Side-chain replacements in a minibinder against a NUDIX domain-containing protein

A helix-borne phenylalanine marks the binding site on the target, a NUDIX domain-containing protein, where aromatic and aliphatic side chains lie among charged ones. The binder is an 83-residue miniprotein. All structures and outcomes here are computed predictions, with no measured affinities behind them.

Target sequence: MSDTREYPSAPVVGVGAIVFQDDKVLLVRRGREPLKGEWSLPGGRLELGEHLEAAVVREVKEETGLDVSVVRHAETLERIFREEERVRYHYVLVDFLCEVTGGELLCGDDAADAAWFPVDAVLQSEIAVAQFTLEVLNRVWDRARATRQP

Starting binder sequence: ESEKVRELRRLVRLYEENLDDEEASARASREYVRLLRRNYPEAYAEFLIEVAGYGGGGDDEEATKEQIREYMERLVEKIRRQE

Predicted complex (target, then binder):
């Protein structure tokens, strides 16, 4: 039985960064087909031997040019896709709230971009992102607003 | 079946017919994604995870065009059953 990219022998762990600055959130645009041009949180796959917080910092730097530090864990999501009695995909997605500590936002000609969007525009679906991203952003943003006093 | 499901199926066939043509297959998959995003947000999220994994531009292993076609077809069938 040939090994394929489906039906993994272990769960795949991904990390994502929720980076706010003022009333904006950082998103990245996919530069490859399929899904070229679609916006998502900065993030990527955890590498073997890598701590989760180090992974999210690395991914933000690679994808956006920004240096961030982790403020706190935001959400852990699990997605299991089964085909009969076999697990086709198993993802664990760990999102962290981050803050900018340095760097400059990258700009490129290869259609891969990173940009700041008003949080309200994203939450009102003026900028399209995946539903699970909207749900995480909504919860994290609500909490951030509730604690911004006086 | 709905008009949206028929159009998704047409786009899967168009993608399949043009596997060797980067521009034509890209046009088909972009339109497919646009319809998913607009009309079937849960399916869009599933497609994103299955095809790209997590994150926007990492160096994750990329699915082959044949694997992508298979995901597209399976997702259309899932949508049809739920309608």
């Amino acid at each position: 039985m040939s090994d394929t990219r489906e039906y993994p022998s272990a769960p795949v762990v991904g990390v994502g960064a929720i980076v706010f600055q003022d009333d904006k959130v950082l998103l990245v645009r996919r530069g490859r087909e399929p899904l070229k041009g679609e916006w998502s949180l900065p993030g990527g796959r955890l590498e073997l031997g890598e701590h989760l917080e180090a992974a999210v910092v690395r991914e933000v730097k690679e994808e956006t040019g920004l240096d961030v530090s982790v403020v706190r864990h935001a959400e852990t999501l699990e997605r299991i896709f089964r085909e009969e009695e076999r697990v086709r995909y198993h993802y664990v997605l760990v999102d962290f709230l981050c803050e900018v500590t340095g760097g400059e936002l990258l700009c490129g000609d290869d259609a891969a971009d990173a940009a700041w969007f008003p949080v309200d525009a994203v939450l009102q679906s003026e900028i399209a992102v995946a539903q699970f991203t909207l749900e995480v952003l909504n919860r994290v943003w609500d909490r951030a607003r509730a604690t911004r006093q006086p | 079946e709905s008009e949206k499901v028929r159009e998704l199926r047409r786009l899967v066939r168009l993608y399949e017919e043009n596997l060797d043509d980067e521009e034509a297959s890209a046009r088909a998959s972009r339109e497919y994604v646009r319809l998913l995003r607009r009309n079937y947000p849960e399916a869009y999220a599933e497609f994103l995870i299955e095809v790209a994994g997590y994150g926007g531009g990492g160096d994750d292993e990329e699915a082959t065009k044949e694997q992508i076609r298979e995901y597209m077809e399976r997702l259309v069938e899932k949508i049809r059953r739920q309608e």

The binder meets the target through helices 2, 3 and 4 and a glycine-rich loop. Each trial is compared with the working design, the best so far, which is initially the starting sequence.

Trial 1 combines S29L, A63N and R74W, and predicted binding is greatly reduced. Binder Arg74 originally forms a salt bridge with target Glu83, whereas Ser29 and Ala63 contribute little contact. Losing that bridge may matter, but the variant cannot be placed reliably and no replacement is isolated.

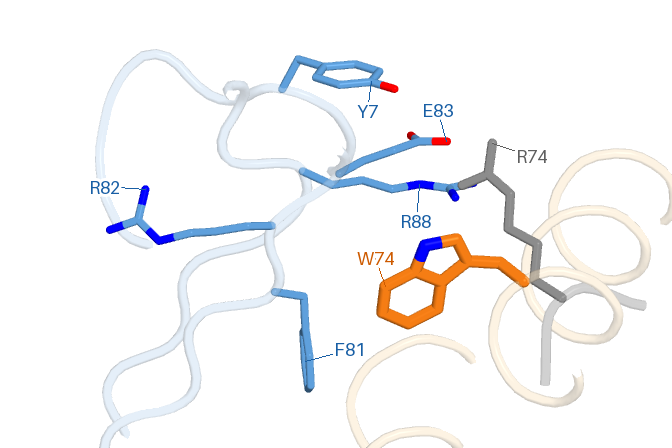
R74W near target Glu83 and Arg88, with the old side chain gray, the new one orange and target residues blue. These views use one predicted model apiece and draw its polar contacts as dashes; the text goes by what most predictions agree on, which may be fewer bonds.

Trial 2 makes E46V, L48M and Y71Q, leaving predicted binding essentially unchanged. Binder Met48 keeps leucine's contact with target Leu35. Position 46 gives up target Phe81, and position 71 loses hydrogen bonds to target Glu6 and Tyr89. These interactions may be dispensable, or offset by a new backbone hydrogen bond from binder Gly55 to target Ser40.

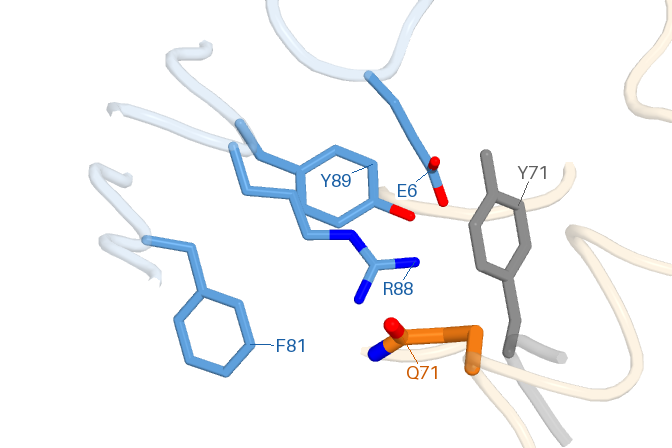
Y71Q beside target Glu6, Arg88 and Tyr89.

With A26L, L48D and E70H, trial 3 ranks far worse and yields no dependable complex. Binder Leu48 normally rests against target Leu35, so a carboxylate in this nonpolar contact is a plausible cause. The other replacements may contribute, since binder Ala26 touches target Glu33, although Glu70 has no steady partner.

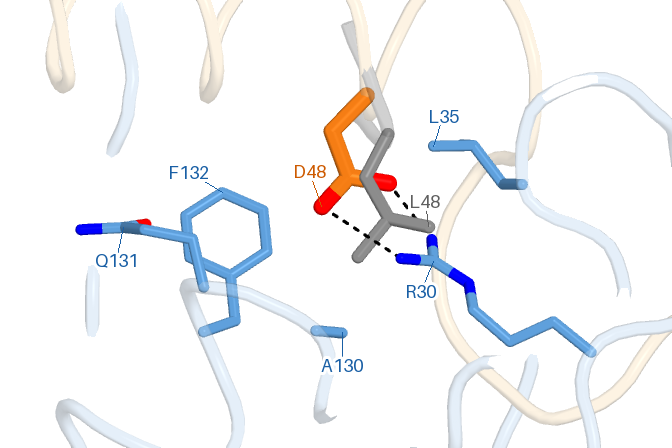
L48D with target Leu35, Ala130 and Phe132.

Trial 4 introduces G58K alone and ranks about the same. The binder's loop glycine has no steady target contact, and lysine only grazes target Arg32 and Glu63.

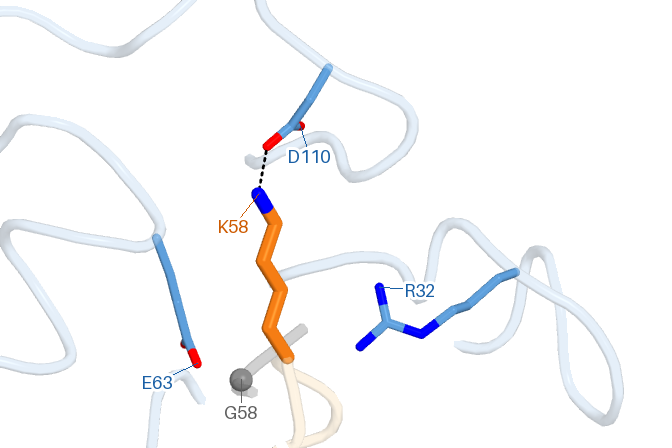
G58K near target Arg32, Glu63 and Asp110.

In trial 5, S29R, D60W and E62D leave predicted binding about level. All three binder positions previously make only marginal contact. Now Arg29 forms a salt bridge with target Glu33, Asp62 pairs with target Arg30 and Arg32, and Trp60 covers a patch including target Val12, Arg45 and Tyr91. The contacts do not explain why these additions bring no benefit.

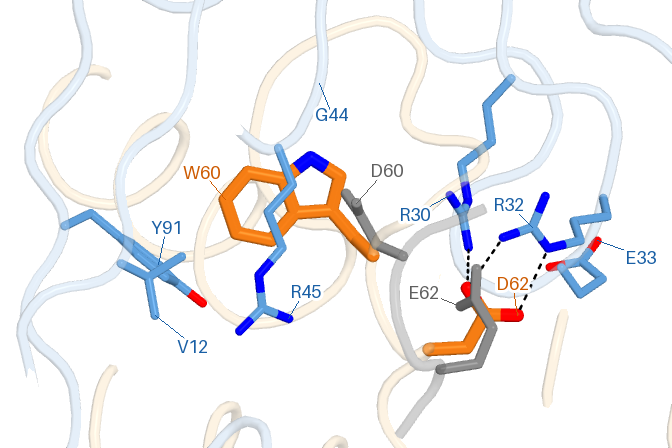
D60W and E62D among target Val12, Arg30, Arg32, Arg45 and Tyr91.

Trial 6 applies A26E, Y54R and R74D, and predicted binding is much weaker, with no reliable placement. Binder Tyr54 ordinarily lies against target Val15, Gly16, Leu93 and Phe132 and hydrogen-bonds to Asp95. Arginine probably suits this largely nonpolar pocket poorly. The new acids could also repel target Glu33 and Glu83, so the cause remains unresolved.

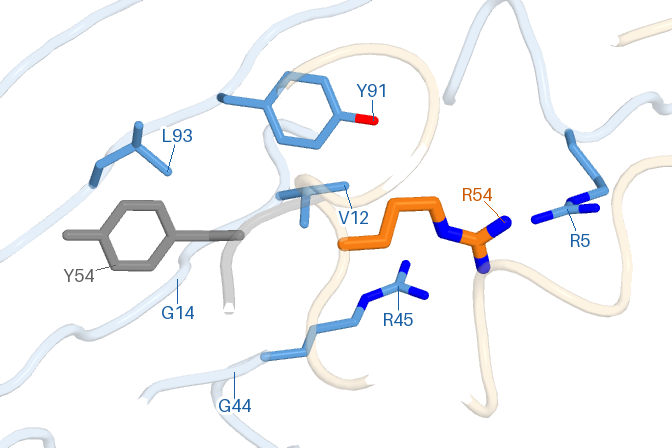
Y54R laid onto the earlier design's pose, near target Gly14, Tyr91 and Leu93.

Trial 7, the single replacement Q67W, ranks far worse. Binder Gln67, in helix 4, has no steady target contact, and the variant's position on the target is uncertain. Contacts do not explain the loss, though the bulky ring might disturb the binder's fold or approach.

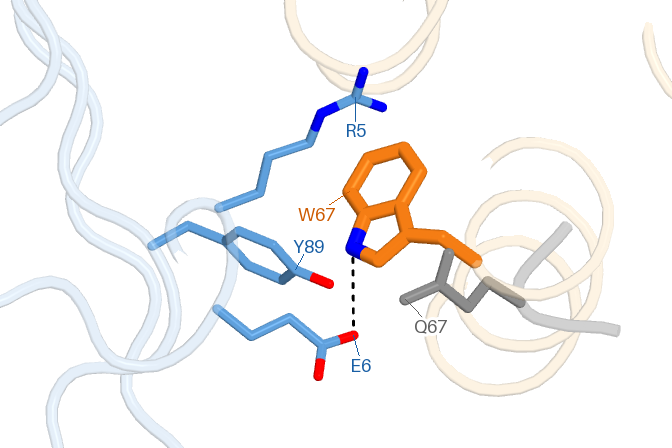
Q67W near target Arg5, Glu6 and Tyr89.

Trial 8 makes I49F, and predicted binding is greatly improved. From binder helix 3, isoleucine touches target Tyr91 and Phe132; phenylalanine keeps both and also reaches Arg79 and Leu93. The larger, flat ring appears to fill this aromatic-lined hollow more completely. I49F is carried forward as the first change to the working design.

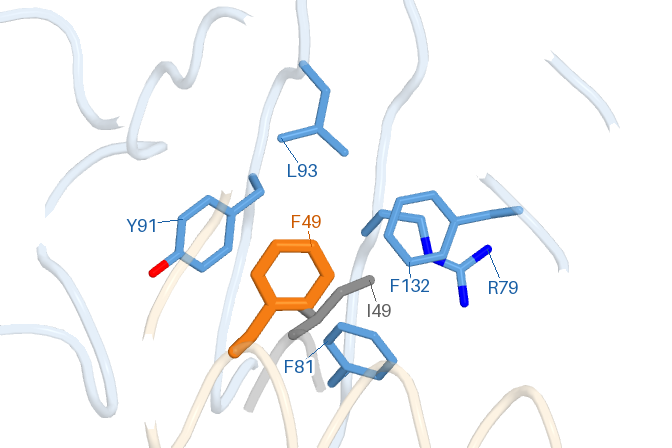
I49F among target Arg79, Phe81, Tyr91, Leu93 and Phe132.

Trial 9 repeats G58K on this background, and predicted binding is effectively unchanged. Where glycine has no steady partner, lysine merely brushes target Glu62 and forms no salt bridge.

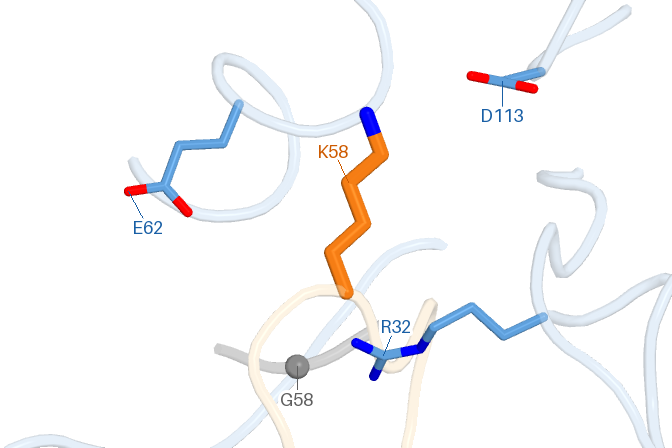
G58K near target Arg32, Glu62 and Asp113.

Trial 10 brings together F47W, E50S and I79V, and predicted binding is stronger. Binder Trp47 holds a larger ring against the same target residues, Pro34 and Leu35. Ser50 retains contact with target Tyr89 but lacks glutamate's salt bridge to target Arg88, and binder position 79 remains without steady contact. Better coverage of the target loop is one possible reason, but no replacement can be credited alone. All three enter the working design.

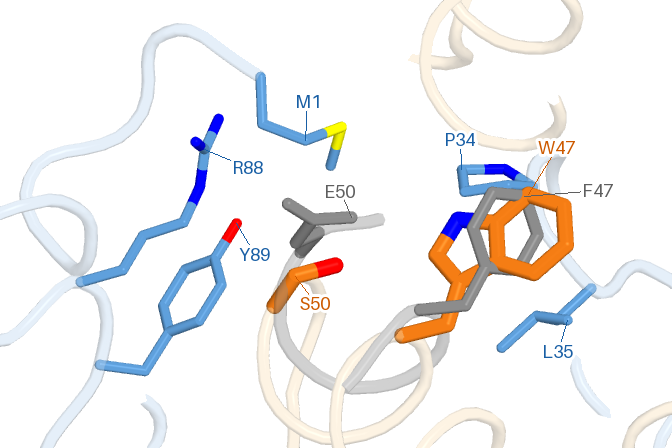
E50S and F47W with target Pro34, Leu35, Arg88 and Tyr89.

In trial 11, A45D sharply reduces predicted binding. Binder Ala45 sits against target Phe132. Aspartate keeps that contact, touches target Phe81 and forms a salt bridge with target Arg79, while binder Glu42 loses its own bridge to that arginine. The likely result is an exchanged ion pair, at the cost of placing a charge between aromatic rings.

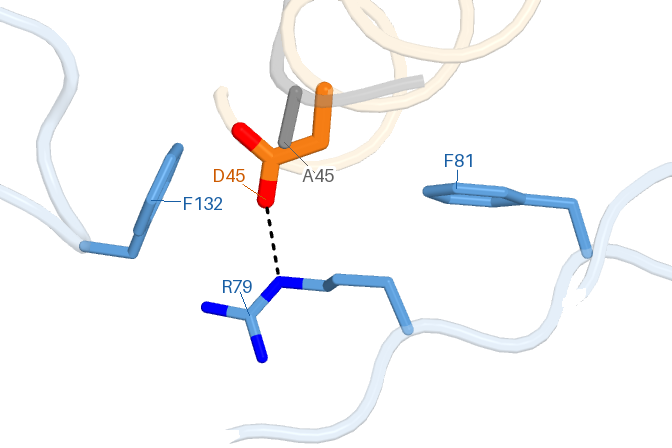
A45D beside target Arg79, Phe81 and Phe132.

Trial 12 introduces E46W and ranks worse. Tryptophan keeps glutamate's contacts with target Phe81 and Tyr89, adds Arg88 and removes a like-charge approach to target Glu83. However, binder Phe49 loses target Phe81 and binder Tyr54 loses target Gly16, suggesting that the extra bulk unsettles neighbouring packing.

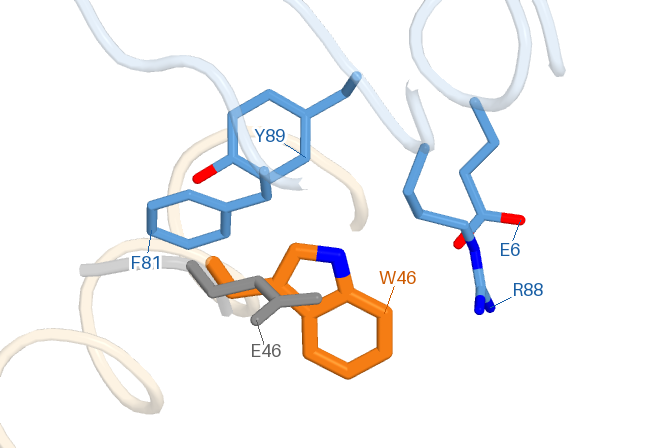
E46W with target Phe81, Arg88 and Tyr89.

G58K returns in trial 13, with no appreciable change in predicted binding. Glycine lightly touches target Arg32, whereas lysine makes a backbone hydrogen bond to it and lies against target Glu62. These loop contacts seem to add little, and glycine stays.

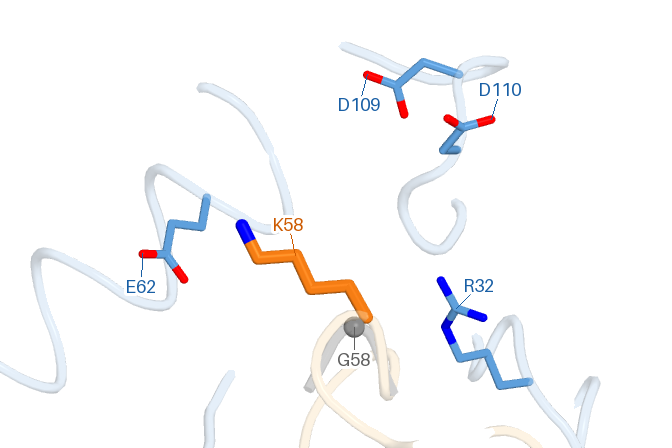
G58K near target Arg32, Glu62, Asp109 and Asp110.

Trial 14 makes E73Q and ranks level with the working design. Neither side chain at this helix 4 position steadily contacts the target, which fits the neutral result. The replacement is not retained.

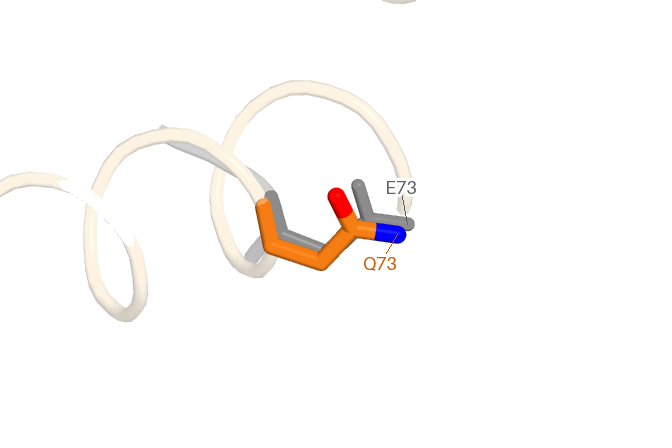
E73Q, with no target residue close enough to be drawn.

Trial 15 combines A45D, E61P and Q67E, and predicted binding is weaker. Binder Asp45 again takes over target Arg79 from binder Glu42 and lies against target Phe81 and Phe132. Pro61 skims target Arg32 instead of Glu33, and Glu67 gains contact with target Met1. The loss is smaller than with A45D alone, so the accompanying replacements may partly compensate.

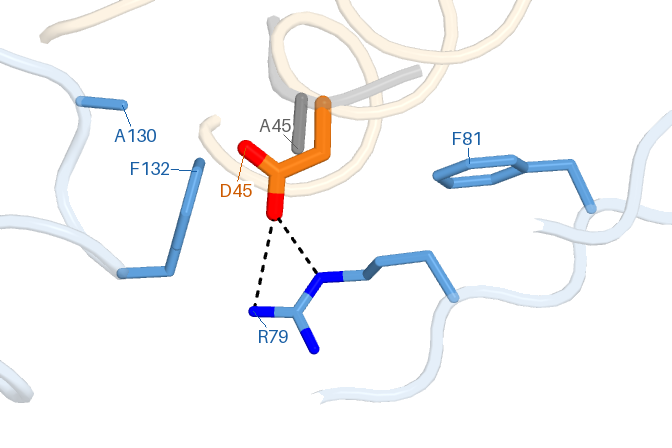
A45D with target Arg79, Phe81, Ala130 and Phe132.

With F49W, G53K and R74N, trial 16 ranks far worse and gives no trustworthy bound arrangement. Tryptophan may be too large for the hollow that binder Phe49 occupies. Lysine replaces a loop glycine at the edge of target Phe132, and asparagine replaces an arginine lying against target Arg88. Any of these could be responsible.

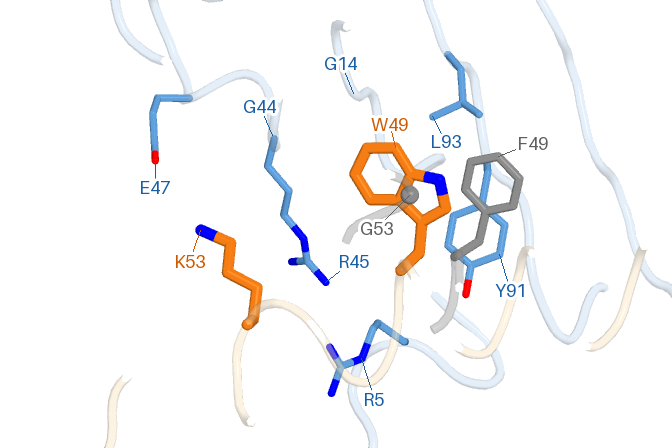
F49W and G53K near target Gly14, Arg45, Tyr91 and Leu93.

The best design overall is that of trial 10, carrying F47W, I49F, E50S and I79V. It ranks far better than the start, and its interface is predicted with confidence.

Final binder sequence: ESEKVRELRRLVRLYEENLDDEEASARASREYVRLLRRNYPEAYAEWLFSVAGYGGGGDDEEATKEQIREYMERLVEKVRRQE

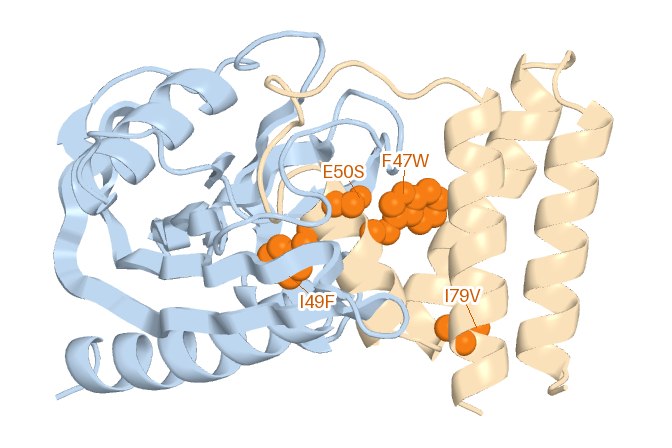
The final complex, with the target pale blue, the binder pale orange and side chains that differ from the start as orange spheres.

The predictions favor a binder whose helix 3 presents nonpolar side chains to two target patches. The clearest preference is phenylalanine at binder position 49, against target Arg79, Phe81, Tyr91, Leu93 and Phe132, with alanine preferred to aspartate at nearby position 45. At target Pro34 and Leu35, the favored design places an aromatic residue at 47 and leucine at 48, where methionine also appears tolerated. Support for Trp47 comes only in combination with Ser50 and Val79.

Binder Tyr54 adds a ring against target Leu93 and Phe132 and a hydrogen bond to Asp95, and the following glycines make backbone hydrogen bonds. Binder Arg37 and Glu42 form salt bridges with target Glu38 and Arg79, respectively, although neither position is varied.

The predictions disfavor aspartate at binder position 45 and tryptophan at 46 or 67. Less certainly, because the evidence comes from combined replacements, they argue against charge at 48 or 54, tryptophan at 49 and replacing Arg74. Extra contacts from binder loop positions 58 to 62 bring no evident gain in predicted binding.